Client: Which surface of the target, a DUF3055 domain-containing protein from Bacillaceae, does this 92-residue minibinder cover?

The target sequence: MDIHFLSDVTEQAEVRYISMHTETRRYDVAVLTSPRLEEKNEVVFIDLQGPRYTKINKNHIEDSEYLAHAFNVNEYESDEIYEILNQILNN

The starting binder: MREIVVRWLESILASPDASESMKSGARRLLAQAAAAESPEQDAALTIAAIVFAAIIDGFAEDEDGEEDPEAAESIRRLLENFLRELREARRQ

This is the structural model for those sequences.
């Protein structure tokens, strides 16, 4: 029964599905975390509405240009993505 | 979108470059696709497939890309084609 994880590199990946409304729009996203990603201080942010995903370095999420380039969005949208990420990562 | 997801999952199963873990995930999602009977279940399937693609890309890029760059690139191409087809379908 446990054989398919036998090497037991059981990569414990966690996926959080989040749907939120801001004052302007709805966001449907998923955030993927794992021990390997945490070692690099990274997460994978998944925009389910694109669809698209990108690997985000948590050290840079407060930099609005970083998020804007990572998601190819304007500054207002990057600020909203920052708020979503900050809430997810601190809770 | 169901047909796009099914074709992509089948391409993972057919790929000699896909790991057994990738193929196991693809089989599970294909079983979910076969059982889906409603628009809500089709939407849930599509979401699950997008997350699956992100998982594959995230781990392949970090682990196996430097050991076997041609295999990793082959898988990445399948992922990009899948995402492109989904984006094109959603514009309609």
């Amino acid at each position: 029964m446990d054989i398919h994880f036998l090497s037991d590199v059981t990569e414990q990946a966690e996926v959080r599905y989040i749907s939120m409304h801001t004052e302007t729009r709805r966001y449907d996203v998923a955030v993927l975390t794992s021990p390997r990603l945490e070692e690099k201080n990274e997460v994978v942010f998944i925009d389910l509405q694109g669809p698209r995903y990108t690997k985000i370095n948590k050290n840079h999420i407060e930099d609005s240009e970083y998020l804007a380039h990572a998601f190819n969005v304007n500054e207002y949208e990057s600020d909203e993505i920052y708020e979503i990420l900050n809430q997810i990562l601190n809770n | 979108m169901r047909e796009i997801v099914v074709r992509w999952l089948e391409s993972i199963l057919a790929s000699p470059d896909a790991s057994e873990s990738m193929k196991s995930g693809a089989r599970r999602l294909l079983a979910q696709a076969a059982a889906a009977e409603s628009p809500e279940q089709d939407a849930a399937l599509t979401i699950a497939a997008i997350v699956f693609a992100a998982i594959i890309d995230g781990f392949a890029e970090d682990e196996d890309g430097e050991e076997d760059p041609e295999a990793a690139e082959s898988i990445r191409r399948l992922l990009e084609n899948f995402l492109r087809e989904l984006r094109e379908a959603r514009r309609q």

Consultant: It lays its third and fourth helices across a largely hydrophobic face of the target's strands, reaching the loops and a short stretch of helix at the edges. The structures and every effect I describe come from computer predictions, not measurements. Each mutant is compared with the best design so far, which I call the template.

Client: Would the Ala53Leu and Ala54Ile mutant bind less well than the starting design?

Consultant: Yes, it is predicted to bind far less well. In the third helix, binder Ala54 sits against target Ile46 and Tyr53, while binder Ala53 only grazes that tyrosine. Larger side chains may hold the helix off the strands, though the mutant has no reliable placement to confirm this.

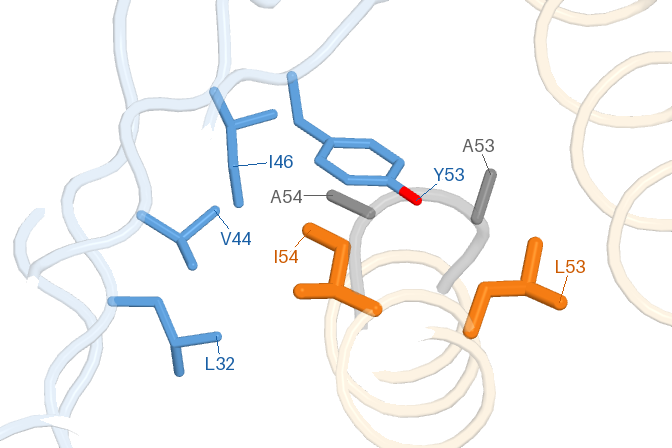
Ala54Ile and Ala53Leu near target Leu32, Val44, Ile46 and Tyr53, with old side chains gray, new ones orange and target residues blue. Only one of the repeated predictions is pictured each time, with dashes for its possible hydrogen bonds; some don't hold up in repeat predictions, and the text doesn't count them.

Client: Is Ile50Leu with Ala54Leu and Leu83Phe likely to gain or lose affinity?

Consultant: It is expected to lose a great deal. In the template, binder Ile50 meets target Leu48 and Pro51, and binder Leu83 meets target Pro51 and Tyr53. All three replacements are hydrophobic, yet no convincing complex forms, which suggests that shape matters here too.

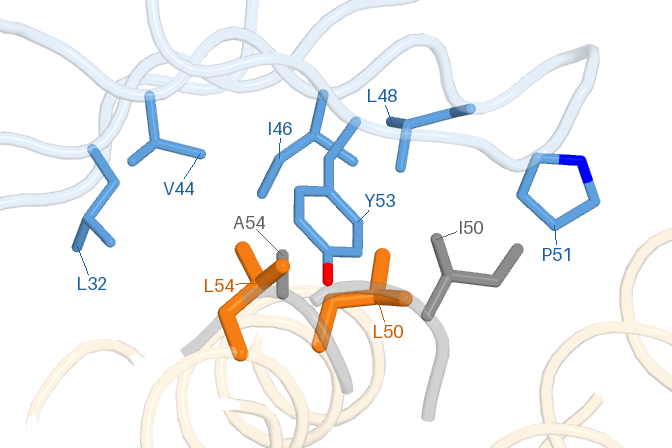
Ala54Leu and Ile50Leu beside target Ile46, Leu48, Pro51 and Tyr53.

Client: How does binding shift, if at all, with Ala53Gly, Leu79Phe and Arg87Gln?

Consultant: It shifts sharply downward in the prediction. Binder Arg87 normally lies against target Gly50 and Pro51 and hydrogen-bonds to the proline's backbone, while the other two positions just brush target Tyr53. Glutamine may fall short, and glycine may loosen the helix, but the mutant's position is too uncertain to tell.

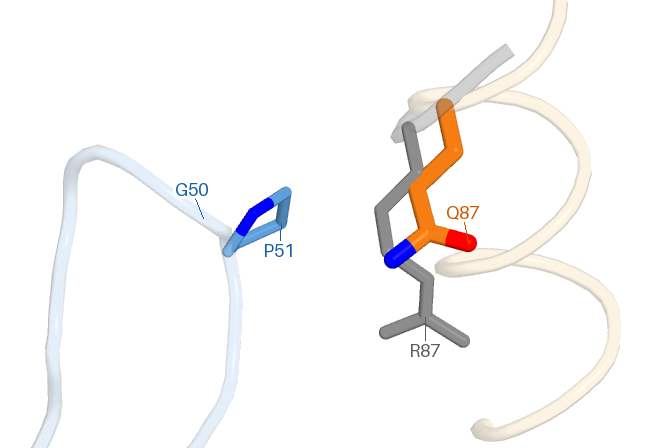
Arg87Gln by target Gly50 and Pro51, with the mutant laid onto the template's pose.

Client: What's the verdict on Ala53Ile with Leu86Lys?

Consultant: Unfavourable, with much weaker predicted binding. Binder Leu86 covers target Pro51 in the template, and the mutant finds no dependable fit. Lysine would bring a charge beside that nonpolar ring, although the isoleucine could share the blame.

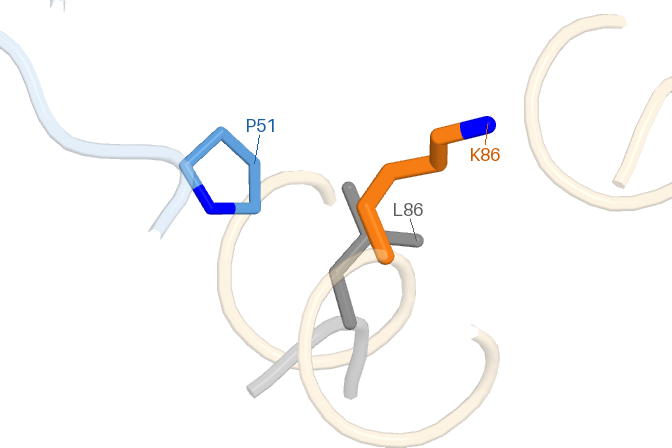
Leu86Lys next to target Pro51.

Client: Hypothetically, would Val51Ile, Ala54Trp and Leu83Phe make the binder worse or better?

Consultant: Far worse, as modelled. Binder Val51 rests on target Val15 and Tyr17, a helical turn from binder Ala54. All three edits add bulk where the proteins already meet, so crowding is plausible, but there is no trustworthy bound structure to inspect.

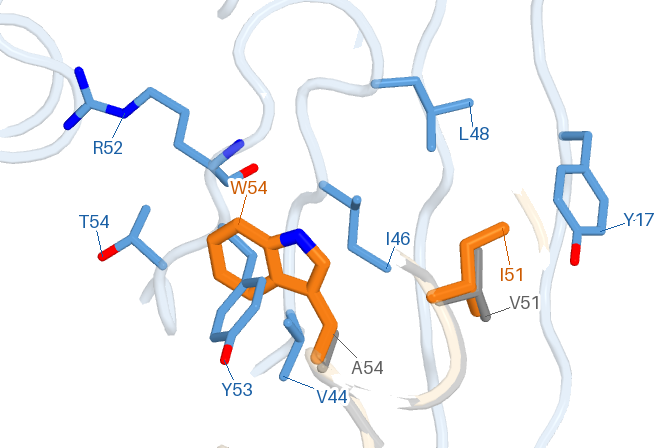
Val51Ile and Ala54Trp laid onto the template's pose, near target Tyr17, Ile46, Leu48 and Tyr53.

Client: Evaluate Ala54Ile with Arg90His: better binder, worse binder, or equivalent?

Consultant: A much worse binder, by prediction. The template's Arg90 hydrogen-bonds to the backbone of target Leu48 and Gln49. Histidine may not reach that far, but the mutant's contacts are unresolved, and enlarging binder Ala54 could account for the loss alone.

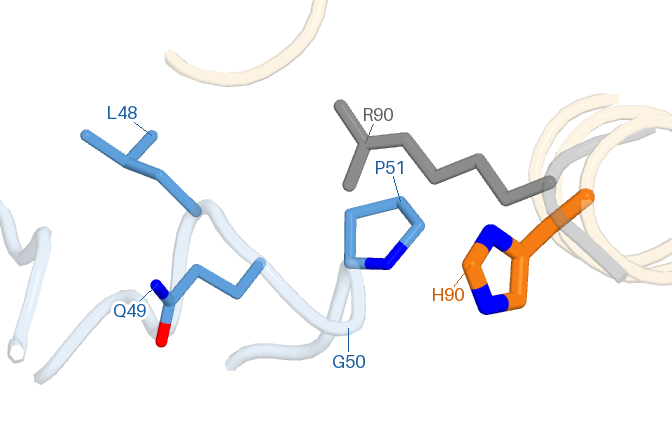
Arg90His on the template's pose, alongside target Leu48, Gln49, Gly50 and Pro51.

Client: Would Ala53Phe, Ala54Leu and Asp62Phe bind less well than the template?

Consultant: Yes, the expected binding is far weaker. Binder Asp62 forms salt bridges with target Lys40 and Lys55, which phenylalanine cannot make. Both alanines also grow, and without a credible docking the causes cannot be separated.

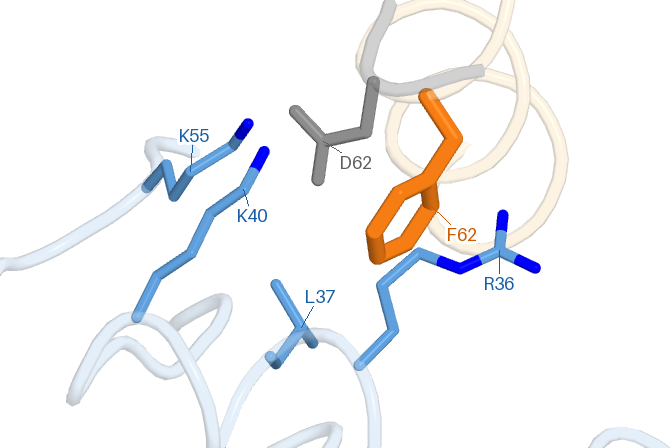
Asp62Phe on the template's pose, among target Arg36, Leu37, Lys40 and Lys55.

Client: Assess whether Ala54Ile with Arg87Val is likely to gain or lose affinity.

Consultant: A large loss is predicted. Valine's side chain cannot reproduce the hydrogen bond from binder Arg87 to target Pro51. As with every enlargement of binder Ala54 so far, no clear binding arrangement emerges, hinting at little room above target Ile46 and Tyr53.

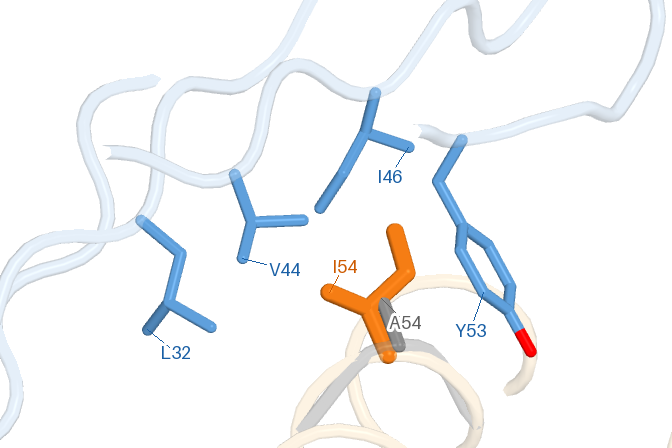
Ala54Ile on the template's pose, facing target Leu32, Val44, Ile46 and Tyr53.

Client: Can you tell me how binding shifts with Glu61Gln and Arg90Tyr?

Consultant: Computed binding shifts downward. Binder Glu61 hardly reaches target Lys55, though neutralising it may remove some attraction. A rigid tyrosine may also suit the target's loop around Gln49 less well than flexible arginine. Both ideas are tentative, since the mutant cannot be placed reliably.

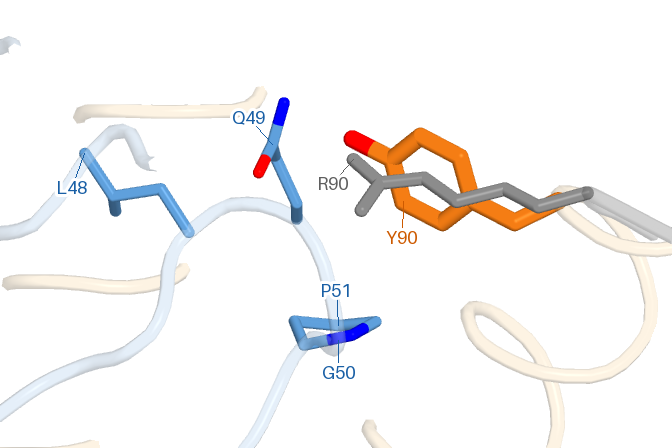
Arg90Tyr beside target Leu48, Gln49, Gly50 and Pro51.

Client: What's the verdict on Ile47Arg with Gly58Val?

Consultant: Favourable: predicted binding improves greatly, and this becomes the template. Binder Gly58 only skims target Lys55, whereas valine settles on target Val44, plausibly filling a hydrophobic gap and stiffening the helix. Binder Arg47 keeps the isoleucine's contact with target Leu48 but not Tyr17, and binder Asp62 loses its bridge to target Lys55. The valine is the easier explanation, but neither edit appears alone.

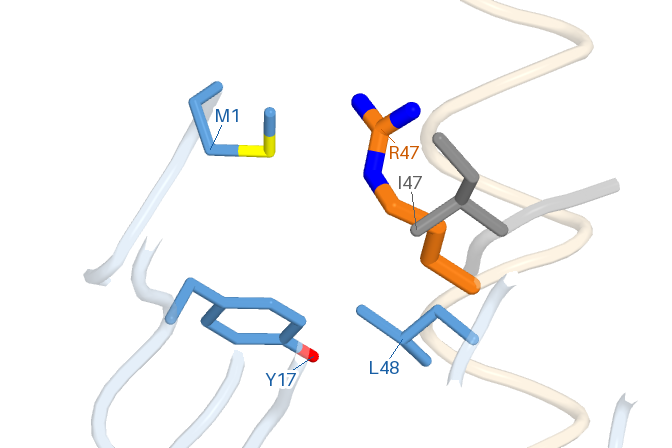
Ile47Arg with target Met1, Tyr17 and Leu48.

Client: Would Glu61Tyr, Leu86Trp and Arg87Leu make this template worse or better?

Consultant: Much worse, the prediction says. Binder Trp86 still meets target Pro51, but binder Leu87 gives up arginine's hydrogen bond to that proline's backbone, and the new tyrosine finds no steady partner. The binder shifts, bringing its Phe59 onto target Val9 and breaking its Arg90 bond to target Leu48. The fourth helix seems to lose part of its anchorage.

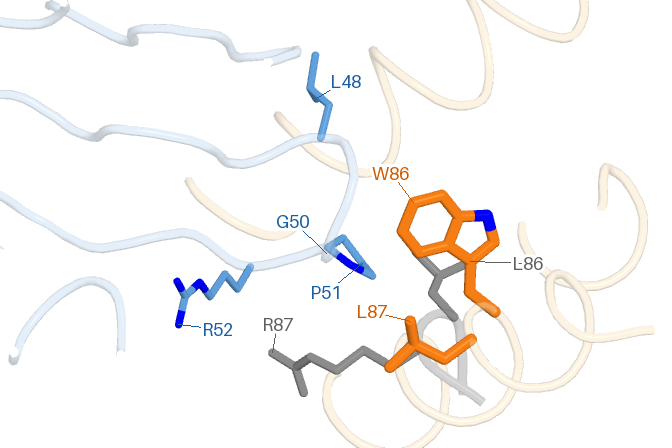
Arg87Leu and Leu86Trp around target Leu48, Gly50, Pro51 and Arg52.

Client: Is Phe59Leu with Leu83Ser a better binder, a worse one, or equivalent?

Consultant: A better binder as computed, so both edits carry forward. Where binder Phe59 touches target Ala13, leucine lies against target Leu37 and makes a backbone hydrogen bond to target Arg36. Serine surrenders most of the packing on target Pro51 and Tyr53, but binder Arg87 gains contact with target Gly50 and Arg52, and binder Arg90 bonds to that glycine's backbone. The gain need not mean that serine itself helps.

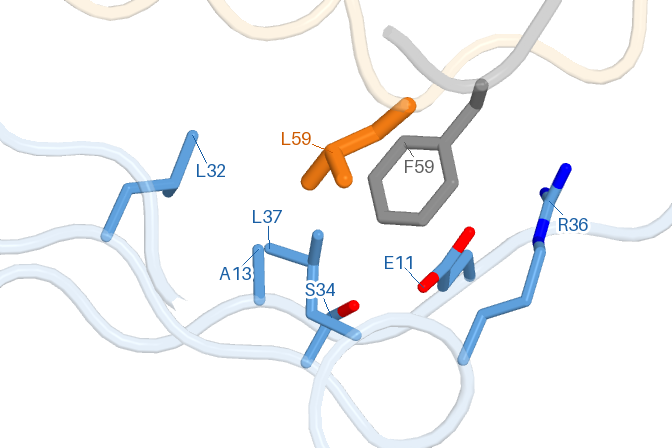
Phe59Leu amid target Ala13, Ser34, Arg36 and Leu37.

Client: Would the Arg47Ala and Arg90Lys mutant bind less well?

Consultant: Yes, far less well in the prediction. Binder Arg47 spans target Tyr17 and Leu48 in this template, and alanine reaches only the leucine. Binder Arg90 bonds to the backbone of target Leu48, Gln49 and Gly50, while lysine keeps only the Gln49 bond. The binder moves, and its Arg87 loses the bond to target Pro51. Lysine preserves the charge but apparently cannot copy arginine's spread of hydrogen bonds.

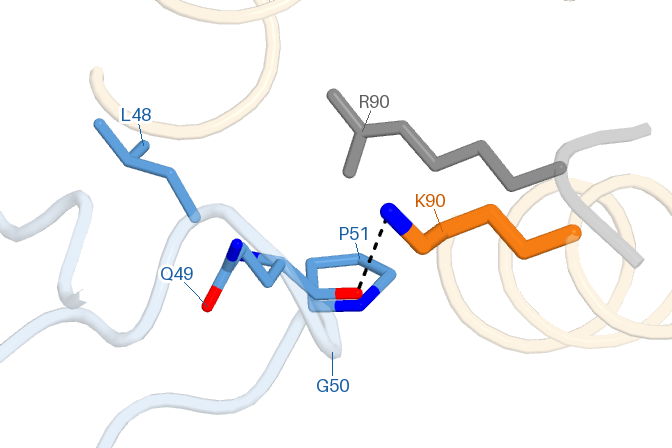
Arg90Lys alongside target Leu48, Gln49, Gly50 and Pro51.

Client: Should Val51Tyr with Ser83Trp gain or lose affinity?

Consultant: It is predicted to lose affinity. Binder Tyr51 keeps target Val15 but trades target Tyr17 for Ala30 and Ile46, and the tryptophan covers target Pro51 and Tyr53. Meanwhile the hydrogen bonds from binder Asp57 to target Tyr53 and from binder Arg90 to target Gly50 disappear. The big rings may gain packing at their neighbours' expense.

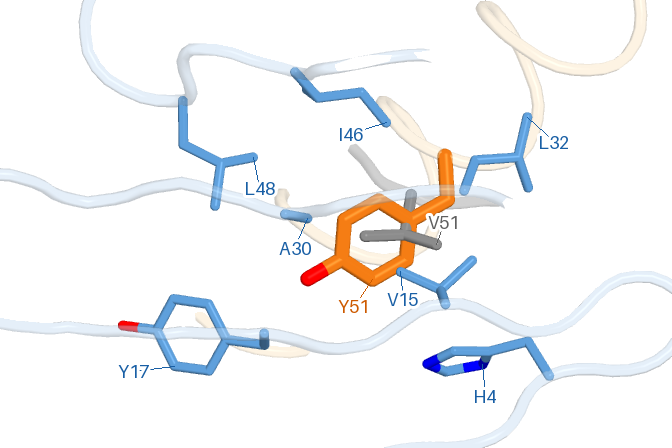
Val51Tyr among target Val15, Tyr17, Ala30 and Ile46.

Client: Which way does binding shift, if at all, with Val58Trp and Leu59Tyr?

Consultant: Steeply downward, as modelled. Binder Val58 nestles among target Val44, Tyr53 and Lys55. Tryptophan, probably too large for that spot, lies on target Ser34, Arg36 and Leu37 instead, while the tyrosine bonds to target Glu11 in place of the backbone bond to target Arg36. The displaced binder gains salt bridges to target Asp8 and Arg36, but its Asp57 loses the bond to target Tyr53.

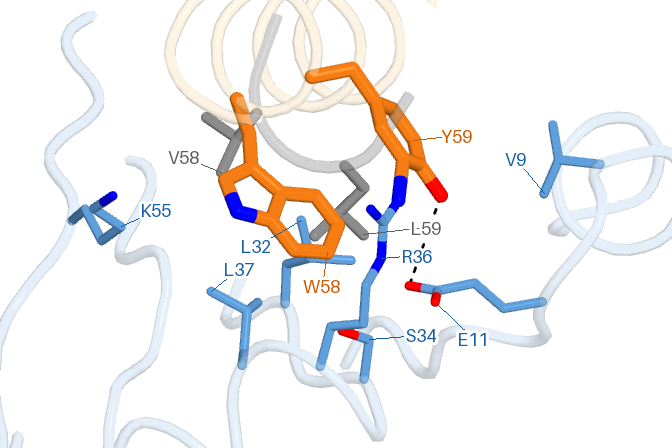
Val58Trp and Leu59Tyr with target Glu11, Ser34, Arg36, Leu37 and Lys55.

Client: What's the verdict on Ala54Trp, Val58Asp and Leu59Glu?

Consultant: Unfavourable, with far weaker binding expected. The template's Val58 and Leu59 cover target Val44 and Leu37, where carboxylates would be costly to bury despite the positive charges nearby. Tryptophan probably adds crowding, though no well-defined complex emerges to show it.

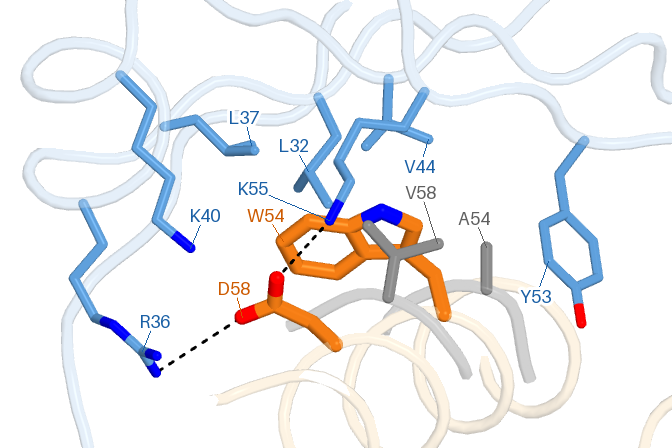
Ala54Trp and Val58Asp near target Leu32, Val44, Tyr53 and Lys55.

Client: Hypothetically, would Glu20Pro with Val58Ile make binding worse or better?

Consultant: Neither, by prediction, so the template stays. Binder position 20, in the second helix, has no lasting target contact either way. Isoleucine meets target Val44, Tyr53 and Lys55 just as valine does, suggesting room for a slightly larger branched side chain.

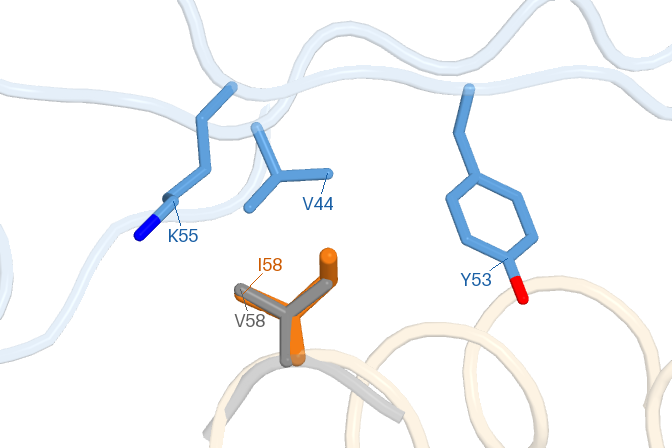
Val58Ile against target Val44, Tyr53 and Lys55.

Client: Evaluate Ala53Thr, Ser83Leu and Arg90Met: better, worse, or equivalent?

Consultant: A better binder in the prediction, and the new template. Restoring binder Leu83 recovers the packing on target Pro51 and Tyr53, and methionine exchanges arginine's backbone bonds for contact with the same proline. The threonine, like alanine, only grazes target Tyr53. Binder Glu63 gains a salt bridge to target Arg36, while binder Arg87 leaves target Gly50. Hydrophobic cover around the proline may outweigh the lost bonds, but no single edit can take the credit.

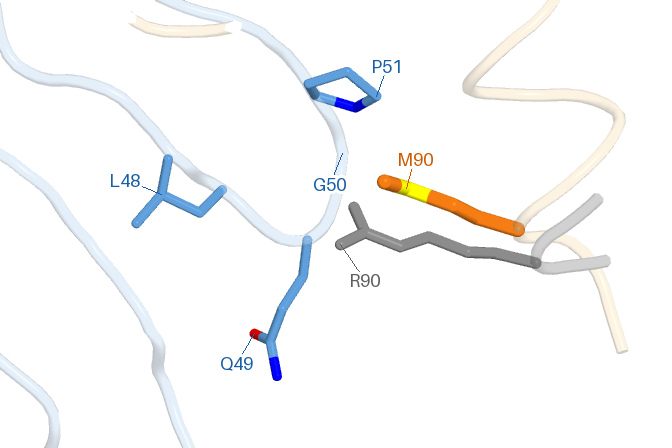
Arg90Met by target Leu48, Gln49, Gly50 and Pro51.

Client: Would Ala48His with Glu63Ile bind less well than that template?

Consultant: No, it is expected to bind about as well, and neither edit is kept. Histidine rests on target Tyr17, which binder Ala48 scarcely reaches, while isoleucine loses the salt bridge to target Arg36 and finds no steady replacement. The effects may cancel, or both may be small.

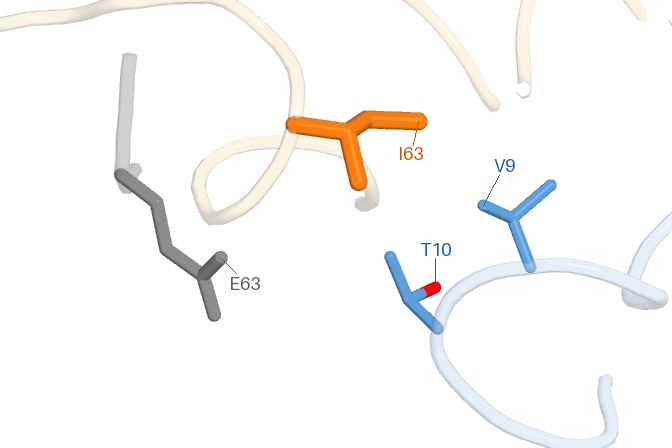
Glu63Ile near target Val9 and Thr10, with the template laid onto the mutant's pose.

Client: Which design comes out best overall?

Consultant: The one carrying Ile47Arg, Ala53Thr, Gly58Val, Phe59Leu and Arg90Met, with leucine back at position 83. It is predicted to bind far better than the start, with a confidently modelled interface.

Its sequence: MREIVVRWLESILASPDASESMKSGARRLLAQAAAAESPEQDAALTRAAIVFTAIIDVLAEDEDGEEDPEAAESIRRLLENFLRELREAMRQ

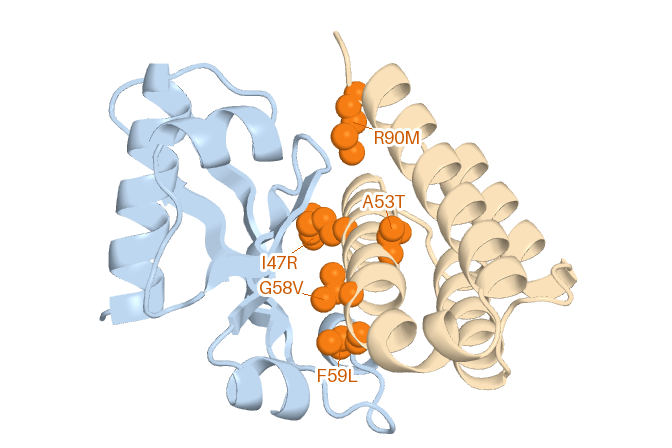
The whole final complex, with the target pale blue, the binder pale orange and side chains that differ from the start as orange spheres.

Client: So what does this target want from a binder?

Consultant: The predictions favor a closely fitted, mostly hydrophobic third helix. That means a small residue at binder position 54, over target Ile46 and Tyr53, valine or isoleucine at 58 for target Val44, and leucine at 59 for target Leu37. Binder Ile50, Val51 and Ile55 extend this patch, and a long side chain at 47 can span target Tyr17 and Leu48. Among the polar contacts, binder Asp57 bonds to target Tyr53 and binder Arg28 pairs with target Asp8, while the salt bridge from binder Glu63 seems negotiable.

On the fourth helix, they favor surrounding target Pro51 with leucines at binder positions 83 and 86 and methionine at 90, while binder Arg87 bonds to the proline's backbone.

Because the edits come in groups, the warnings are inferences. The predictions argue against enlarging binder Ala54, putting large rings at binder positions 51, 58 or 83, placing charges at 58, 59 or 86, and giving up the arginine at 87.